Side-chain replacements in a nanobody against a HIT domain-containing protein

The target is a HIT domain-containing protein with this sequence: MCTADRPDESDAGLRVFAGDFTDAYLARRALVRGYVVVVWRGRHVVEPHHLTADEAVEYNTDVLHVGRGVKGHFRPLKINYQTLGNRMPHLHTHVTPRYRDDPAPGAPLPDGPNRPVPERQWRADAQALRLRLGFKNS

The starting nanobody, numbered sequentially along its chain, is: EVQLVESGGGLVQPGRSLTLSCAASGFTFSIYSIGWYRQAPGKQRELVAAIYDGNTYYADSVKGRFTISRDNAKNSIYLQMNSLRPEDTALYYCAAFSFVTLELYWGQGTQVTVSS

This is the structural model for those sequences.
């Protein structure tokens, strides 16, 4: 049922981690360097409180694992973790490095407009994250 | 790029059925959700139904009455709307959402009017 049918590479992002119930992607277009989204994989889940206890532990363990990798590689001031879903009711969590001079110091990042990350930087960051996160077949 | 073209809207009586169609192309299917939103006059746009990675989602207000499906041969997504009510009157949009960039793409919309 839970399969790794999501690609390692797409026009929208590079997969930097895959857990039992998650895929994490480094976004091609974002407001800040290092914008990662952790996406639930498996049965359709809208709200995080719809997860079973075991699923919630697994999901959040993966989110925190990704957060540590993002912190270690990008060395931001802080990581923001946001589980929203106002546009699409499928569980996903934004793992967002925050920098002193990012677009919204002291506040959550706005919705956009996103900008392309330079391709060489995007691919180098994804490779570095894959190594930190132990994503082996990348 | 992502292209979405809706069809099938119209005026129908309560209790009747309509099928909406959306021709979709230009994206990596496995990391996009595609589905239907609607916006009634004076209300916010709301998600009605979506299909993602073999899973389906339905808003509570349409569950049991609406069915989303995909025809791979025609690269099309459909919304079968049964037992239509006046409250279903809205402009219906086909939409695609990227879980990675969190960007949402819209079609032009097709009007559904349910009236006696």
């Amino acid at each position: 049922m839970c399969t790794a049918d999501r690609p390692d590479e797409s026009d929208a992002g590079l997969r930097v981690f895959a857990g039992d119930f998650t895929d994490a992607y480094l976004a091609r277009r974002a407001l800040v360097r290092g914008y990662v989204v952790v996406v639930w994989r498996g049965r359709h889940v809208v709200e995080p409180h719809h997860l079973t206890a075991d699923e919630a532990v697994e999901y959040n363990t993966d989110v925190l694992h990704v957060g540590r990798g993002v912190k270690g590689h990008f060395r931001p001031l802080k990581i923001n973790y946001q589980t929203l879903g106002n546009r699409m009711p499928h569980l996903h969590t934004h793992v967002t490095p925050r920098y002193r001079d990012d677009p919204a110091p002291g506040a959550p990042l706005p919705d956009g407009p996103n900008r392309p990350v330079p391709e060489r930087q995007w691919r180098a960051d994804a490779q570095a994250l894959r190594l930190r996160l132990g994503f082996k077949n990348s | 790029e992502v292209q979405l073209v809706e069809s099938g809207g119209g005026l129908v009586q309560p209790g009747r059925s309509l099928t909406l169609s959306c021709a979709a192309s230009g994206f990596t299917f496995s990391i996009y959700s595609i589905g239907w939103y609607r916006q009634a006059p004076g209300k916010q746009r709301e998600l009605v139904a979506a299909i993602y990675d073999g899973n389906t989602y339905y808003a509570d207000s349409v569950k049991g009455r609406f069915t989303i499906s995909r025809d791979n041969a025609k690269n099309s997504i459909y919304l079968q709307m049964n037992s239509l009510r006046p409250e279903d009157t809205a402009l219906y949009y086909c939409a695609a959402f990227s879980f990675v960039t969190l960007e949402l793409y819209w079609g032009q919309g097709t009007q559904v009017t349910v009236s006696s």

All structures and binding outcomes described here are computed predictions, not measurements.

Should the replacement S30M be made in the binder's CDR1, recognition of the target is predicted to continue essentially unaltered. S30 only grazes target D5 and P7, whereas the longer methionine rests against target A4. Elsewhere, binder D53 gains a salt bridge to target R6 and binder L102 loses contact with target V37, so gains and losses may cancel. The parent sequence, meaning the best design so far, remains the starting one.

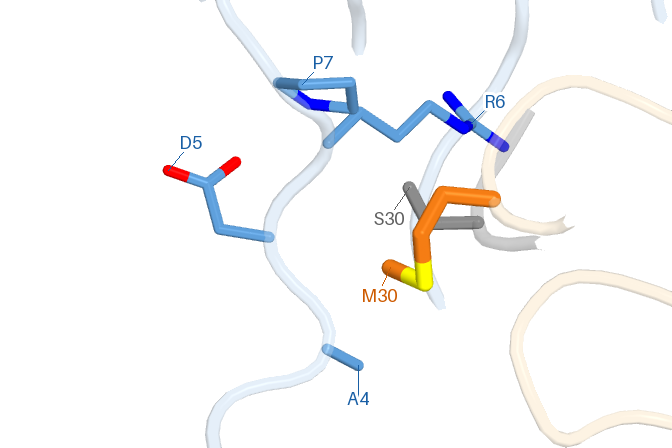
S30M is shown with the old side chain in gray, the new one in orange, and target A4, D5, R6 and P7 in blue. Only one of the repeated predictions is pictured each time, with dashes for its possible hydrogen bonds; a bond that most other predictions lack is treated as absent in the text.

Versus the parent sequence, S98I in CDR3 is predicted to bind worse. The serine makes only glancing contact with target A12, and the variant cannot be placed reliably on the target. A bulky, branched side chain may not fit this part of the loop, and S98 stays.

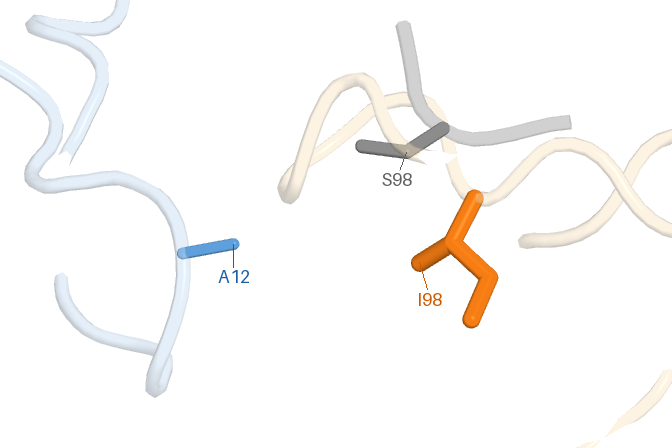
S98I is shown with target A12.

Under T101S and L104G together, both in CDR3, the interface is expected to become neither stronger nor weaker. T101 lies against target A12 and R29 and makes a backbone hydrogen bond to target N114, while serine merely brushes that asparagine. Glycine gives up the contact of L104 with target R87. A new hydrogen bond from binder E103 to the backbone of target N114 may compensate in part. Neither replacement is carried forward.

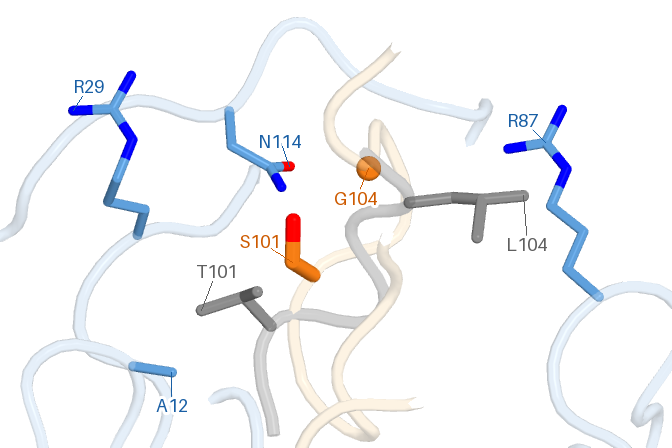
T101S and L104G are shown with target A12, R29, R87 and N114.

The S33D variant, in CDR1, is predicted to leave the nanobody less able to bind the target. S33 sits against target M88, and no dependable bound structure emerges with aspartate. Placing a charge beside a nonpolar methionine is a plausible cost, and the serine is retained.

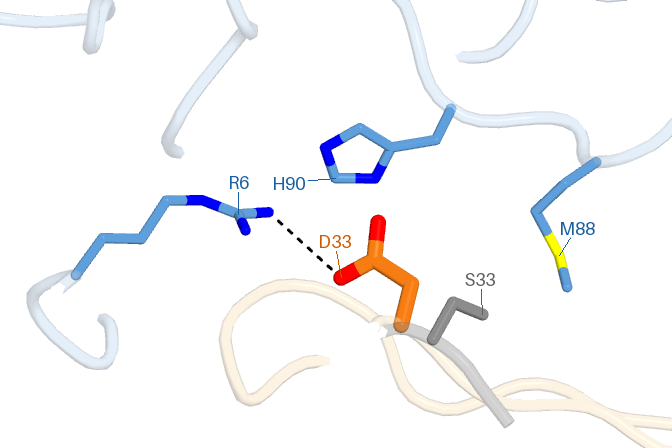
S33D is shown with target R6, M88 and H90.

Should Y32Q in CDR1 and T101L in CDR3 be made together, recognition is predicted to deteriorate sharply. In the parent sequence, Y32 hydrogen bonds to target D11, and T101 touches target A12, R29 and N114. The variant's position on the target is uncertain, and the damage cannot be assigned to either replacement alone. Both are dropped.

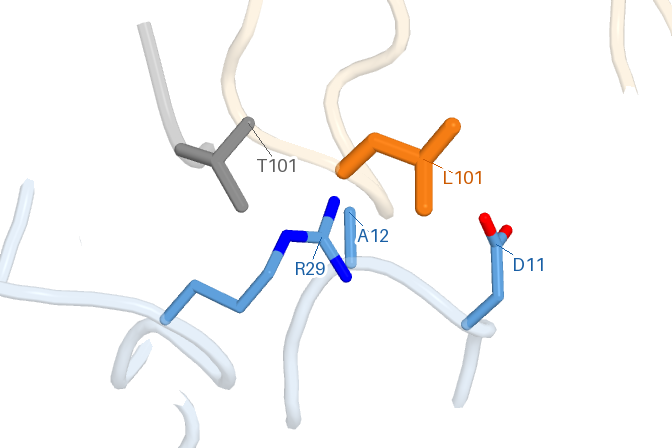
T101L is shown with target D11, A12 and R29, with the variant laid onto the earlier design's pose.

Compared with the parent sequence, E103K in CDR3 is computed to bind worse. E103 forms a salt bridge with target R29. The lysine variant has no trustworthy model, but reversing the charge probably turns that attraction into repulsion. The glutamate stays.

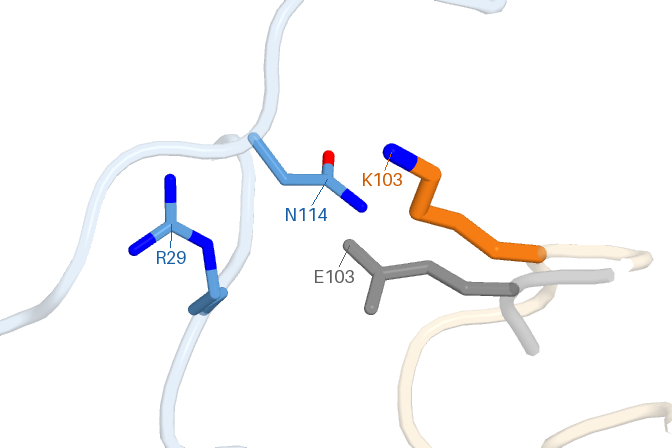
E103K is shown with target R29 and N114.

Under D53Y in CDR2 and F97Y in CDR3, the interface is predicted to become stronger. D53 lies near target D5, another negative charge. Tyrosine removes this pairing, hydrogen bonds to target D23, and lies against that residue and target V39, W40 and R41. At binder position 97, the ring keeps its contacts with target R87 and M88, while the added hydroxyl bonds to target H92. Binder I31 and Y32 also gain contact with target A12. Either replacement could contribute, and both enter the parent sequence.

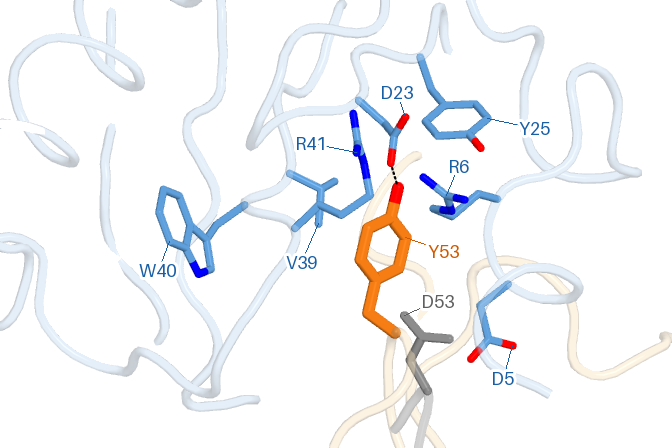
D53Y is shown with target D5, R6, D23, Y25, V39, W40 and R41.

The variant combining Y32T in CDR1 with V100W in CDR3 is expected to be far less able to bind. Y32 hydrogen bonds to target D11 and touches target A12, while V100 fits against target A12, Y25 and A27. Threonine may be too short to keep the bond, and tryptophan too large for the valine's space. With two changes and no reliable structure, these explanations cannot be separated. The parent sequence stands.

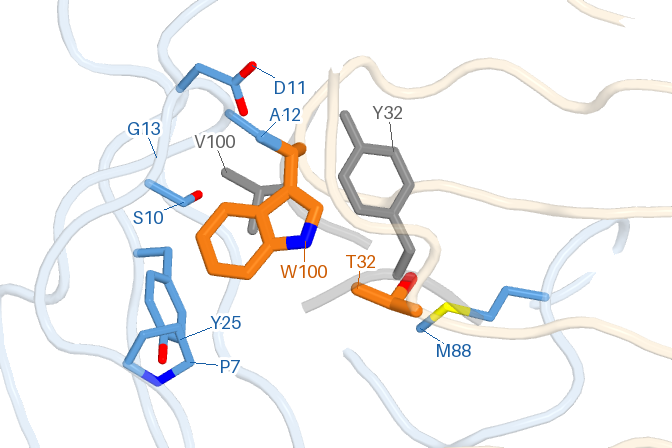
V100W and Y32T are shown with target P7, S10, D11, A12, G13, Y25 and M88.

Should Y53D restore the aspartate while Y97 remains, recognition is predicted to deteriorate. The aspartate touches target T3 and forms a salt bridge with target R6, but it gives up the tyrosine's contacts with target D23, V39, W40 and R41. This variant isolates position 53 and indicates that the tyrosine helps in this background, perhaps through its broader contact surface. Y53 is kept.

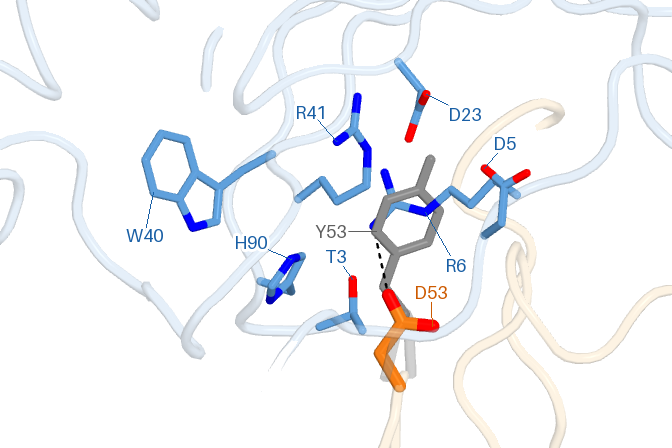
Y53D is shown with target T3, D5, R6, D23, W40, R41 and H90.

Versus the parent sequence, L102Q in CDR3 is predicted to bind better. Leucine rests against target Y35 and H94. Glutamine keeps the histidine contact, and the position now makes a backbone hydrogen bond to target R87. An amide may suit the polar groups of tyrosine and histidine better than a hydrocarbon does. The backbone bond is not a full explanation, since leucine also makes it in the starting design. Q102 joins the parent sequence.

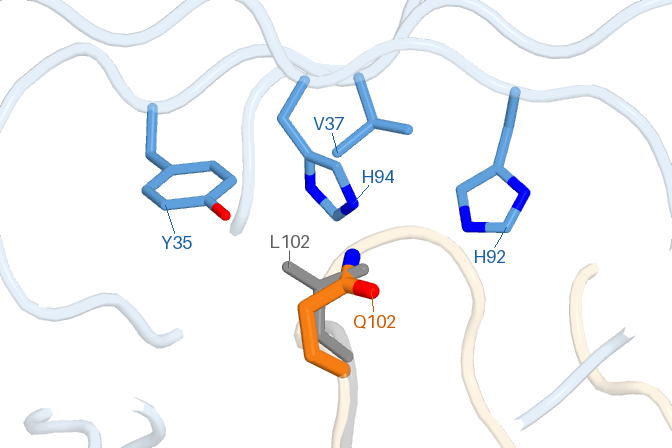
L102Q is shown with target Y35, V37, H92 and H94.

Under F99R in CDR3, the interface is expected to become much weaker. The phenylalanine nestles among target V39, M88, H90 and H92, a surface of nonpolar side chains and histidine rings. No credible bound arrangement is found with arginine, whose charge is probably costly to bury there. F99 remains.

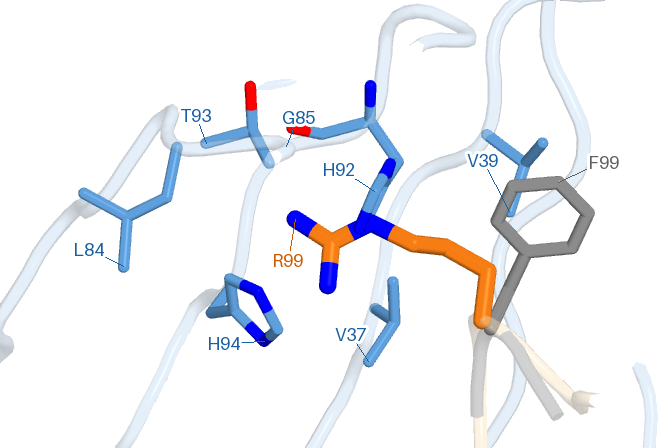
F99R is shown with target V37, V39, L84, G85, H92, T93 and H94, with the variant laid onto the earlier design's pose.

The Y53D variant, now made with Q102 present, is predicted to leave the nanobody about as able to bind as before. In this parent sequence, Y53 touches target R6 and V39 and hydrogen bonds to target Y25. Aspartate trades these contacts for a salt bridge with target R6. The tyrosine sits differently than in the earlier comparison, which may explain why the same replacement has a different outcome. Y53 is retained.

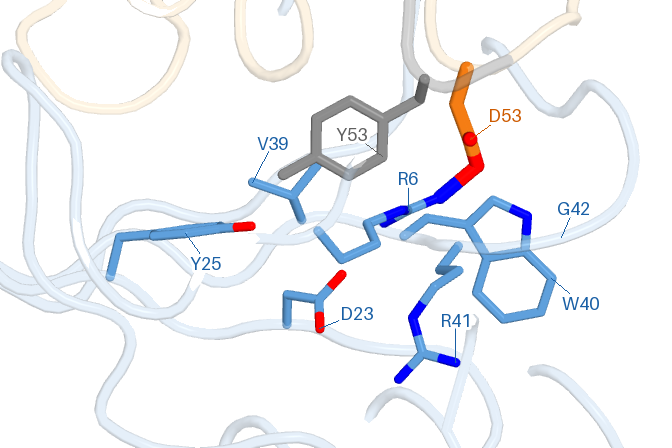
Y53D is shown with target R6, D23, Y25, V39, W40, R41 and G42.

Should Y53W be made instead, predicted recognition continues much as before. Tryptophan keeps the contacts with target R6 and V39, lies against target D23 and Y25, and makes a backbone hydrogen bond to target R6. The tyrosine's hydrogen bond to target Y25 is lost. One large aromatic ring appears to stand in for another, and the parent sequence is unchanged.

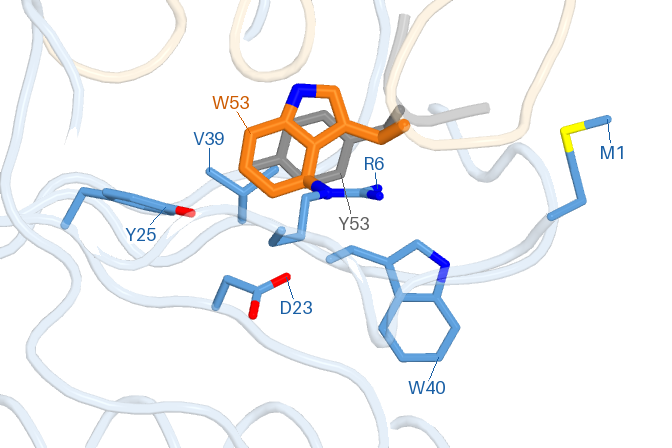
Y53W is shown with target M1, R6, D23, Y25, V39 and W40.

Relative to the parent sequence, S30G in CDR1 is computed to bind better. Serine rests on target P7, while glycine only skims target A4, D5 and P7, so the local contacts do not explain the gain. Elsewhere, binder Y52 meets target P89, binder Y53 bonds to target D23, and binder F99 reaches target V37, although hydrogen bonds to the backbone of target G42 and R87 disappear. Glycine's flexibility may let the loops settle differently. G30 is carried forward.

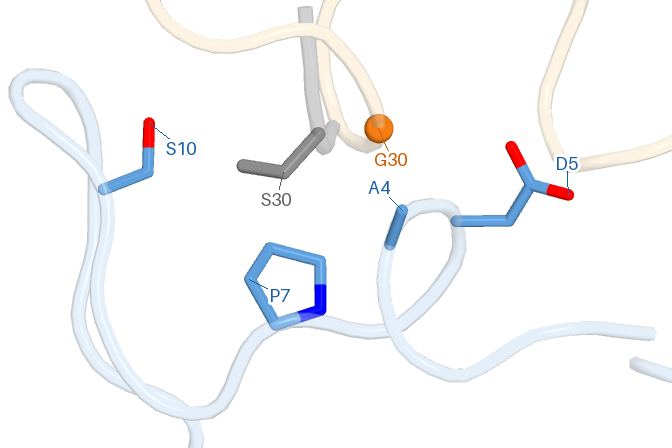
S30G is shown with target A4, D5, P7 and S10.

Under E103P in CDR3, the modelled interface becomes far weaker. Glutamate lies against target R29 and forms a salt bridge with it, whereas proline makes no lasting contact with the target. The hydrogen bond from binder Y32 to target D11 also disappears. As with lysine here, loss of the charge pair is a likely cause, and proline may additionally distort the loop. E103 is kept.

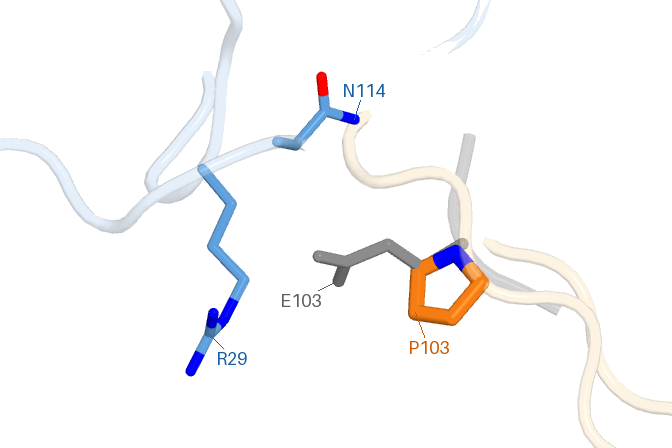
E103P is shown with target R29 and N114.

The Y53H variant is predicted to leave the nanobody less able to bind. Y53 now touches target M1, V39 and H90 and hydrogen bonds to target D23. Histidine instead leans on target D5 and bonds to its backbone, while the neighboring binder Y52 loses its hold on target H44 and M88. The smaller ring seems unable to fill the tyrosine's place and is not adopted.

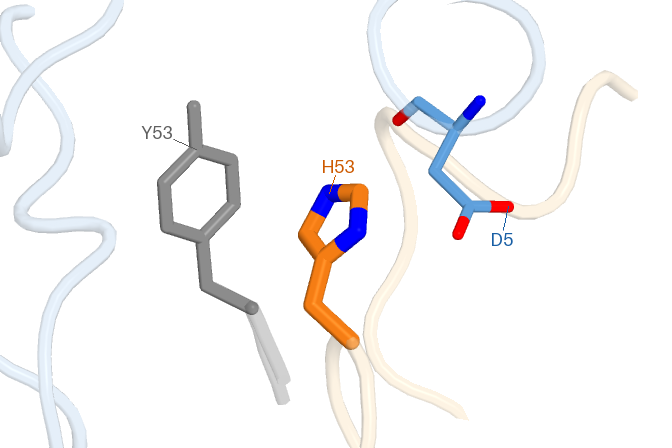
Y53H is shown with target D5, with the old binder laid onto the new pose.

Should Y53R be made, recognition is expected to deteriorate greatly. Arginine forms a salt bridge with target D23 and bonds to the backbone of target D5, but it brings a positive charge close to target R6 and R41. The tyrosine's contacts with target M1, V39 and H90 are gone, and binder Y52 again parts from target H44. Repulsion and lost packing probably outweigh the new salt bridge, and Y53 stays.

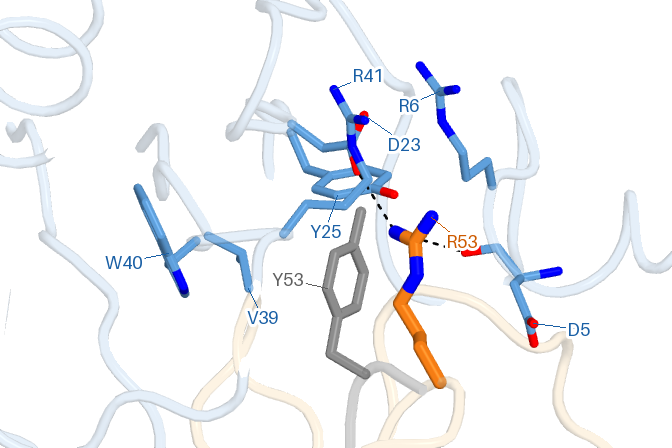
Y53R is shown with target D5, R6, D23, Y25, V39, W40 and R41.

The best design of the series carries S30G, D53Y, F97Y and L102Q. It is predicted to bind far better than the starting nanobody, with moderate confidence in its modelled interface. Its sequence is: EVQLVESGGGLVQPGRSLTLSCAASGFTFGIYSIGWYRQAPGKQRELVAAIYYGNTYYADSVKGRFTISRDNAKNSIYLQMNSLRPEDTALYYCAAYSFVTQELYWGQGTQVTVSS

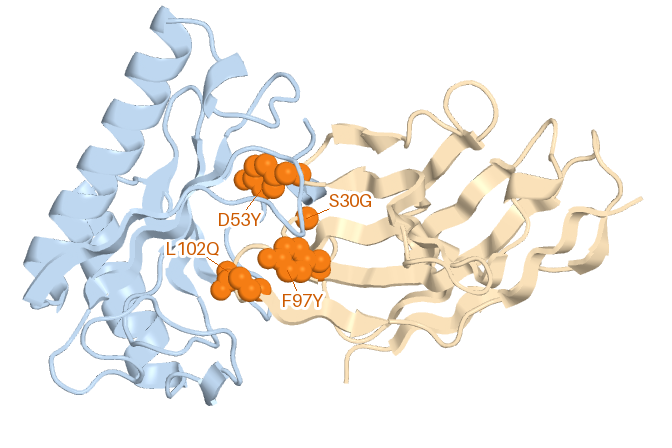
The final complex is shown with the target in pale blue, the binder in pale orange, and the side chains that differ from the start as orange spheres.

Against this target, the predictions favor a CDR3 with a nonpolar center and polar residues beside it. Binder F99 covers target V37, V39 and M88, binder V100 meets target Y25 and A27, and binder Y97 lies against target R87 and M88, although the benefit of its hydroxyl is not established separately. Glutamine is preferred to leucine at position 102, where it hydrogen bonds to target Y35 in the final model. Position 103 favors an acidic partner for target R29, while smaller side chains are tolerated at 101 and 104.

In the other loops, the predictions favor glycine at binder position 30, a small neutral residue at 33, and retention of Y32 beside target D11, though that tyrosine is only ever replaced alongside another residue. Binder Y52 spans target H44, M88, P89 and H90. Position 53 is most consistently served by tyrosine, with tryptophan comparable where tried and aspartate comparable in only one of two backgrounds. The choices to avoid are arginine or histidine at 53, aspartate at 33, isoleucine at 98, arginine at 99, and lysine or proline at 103.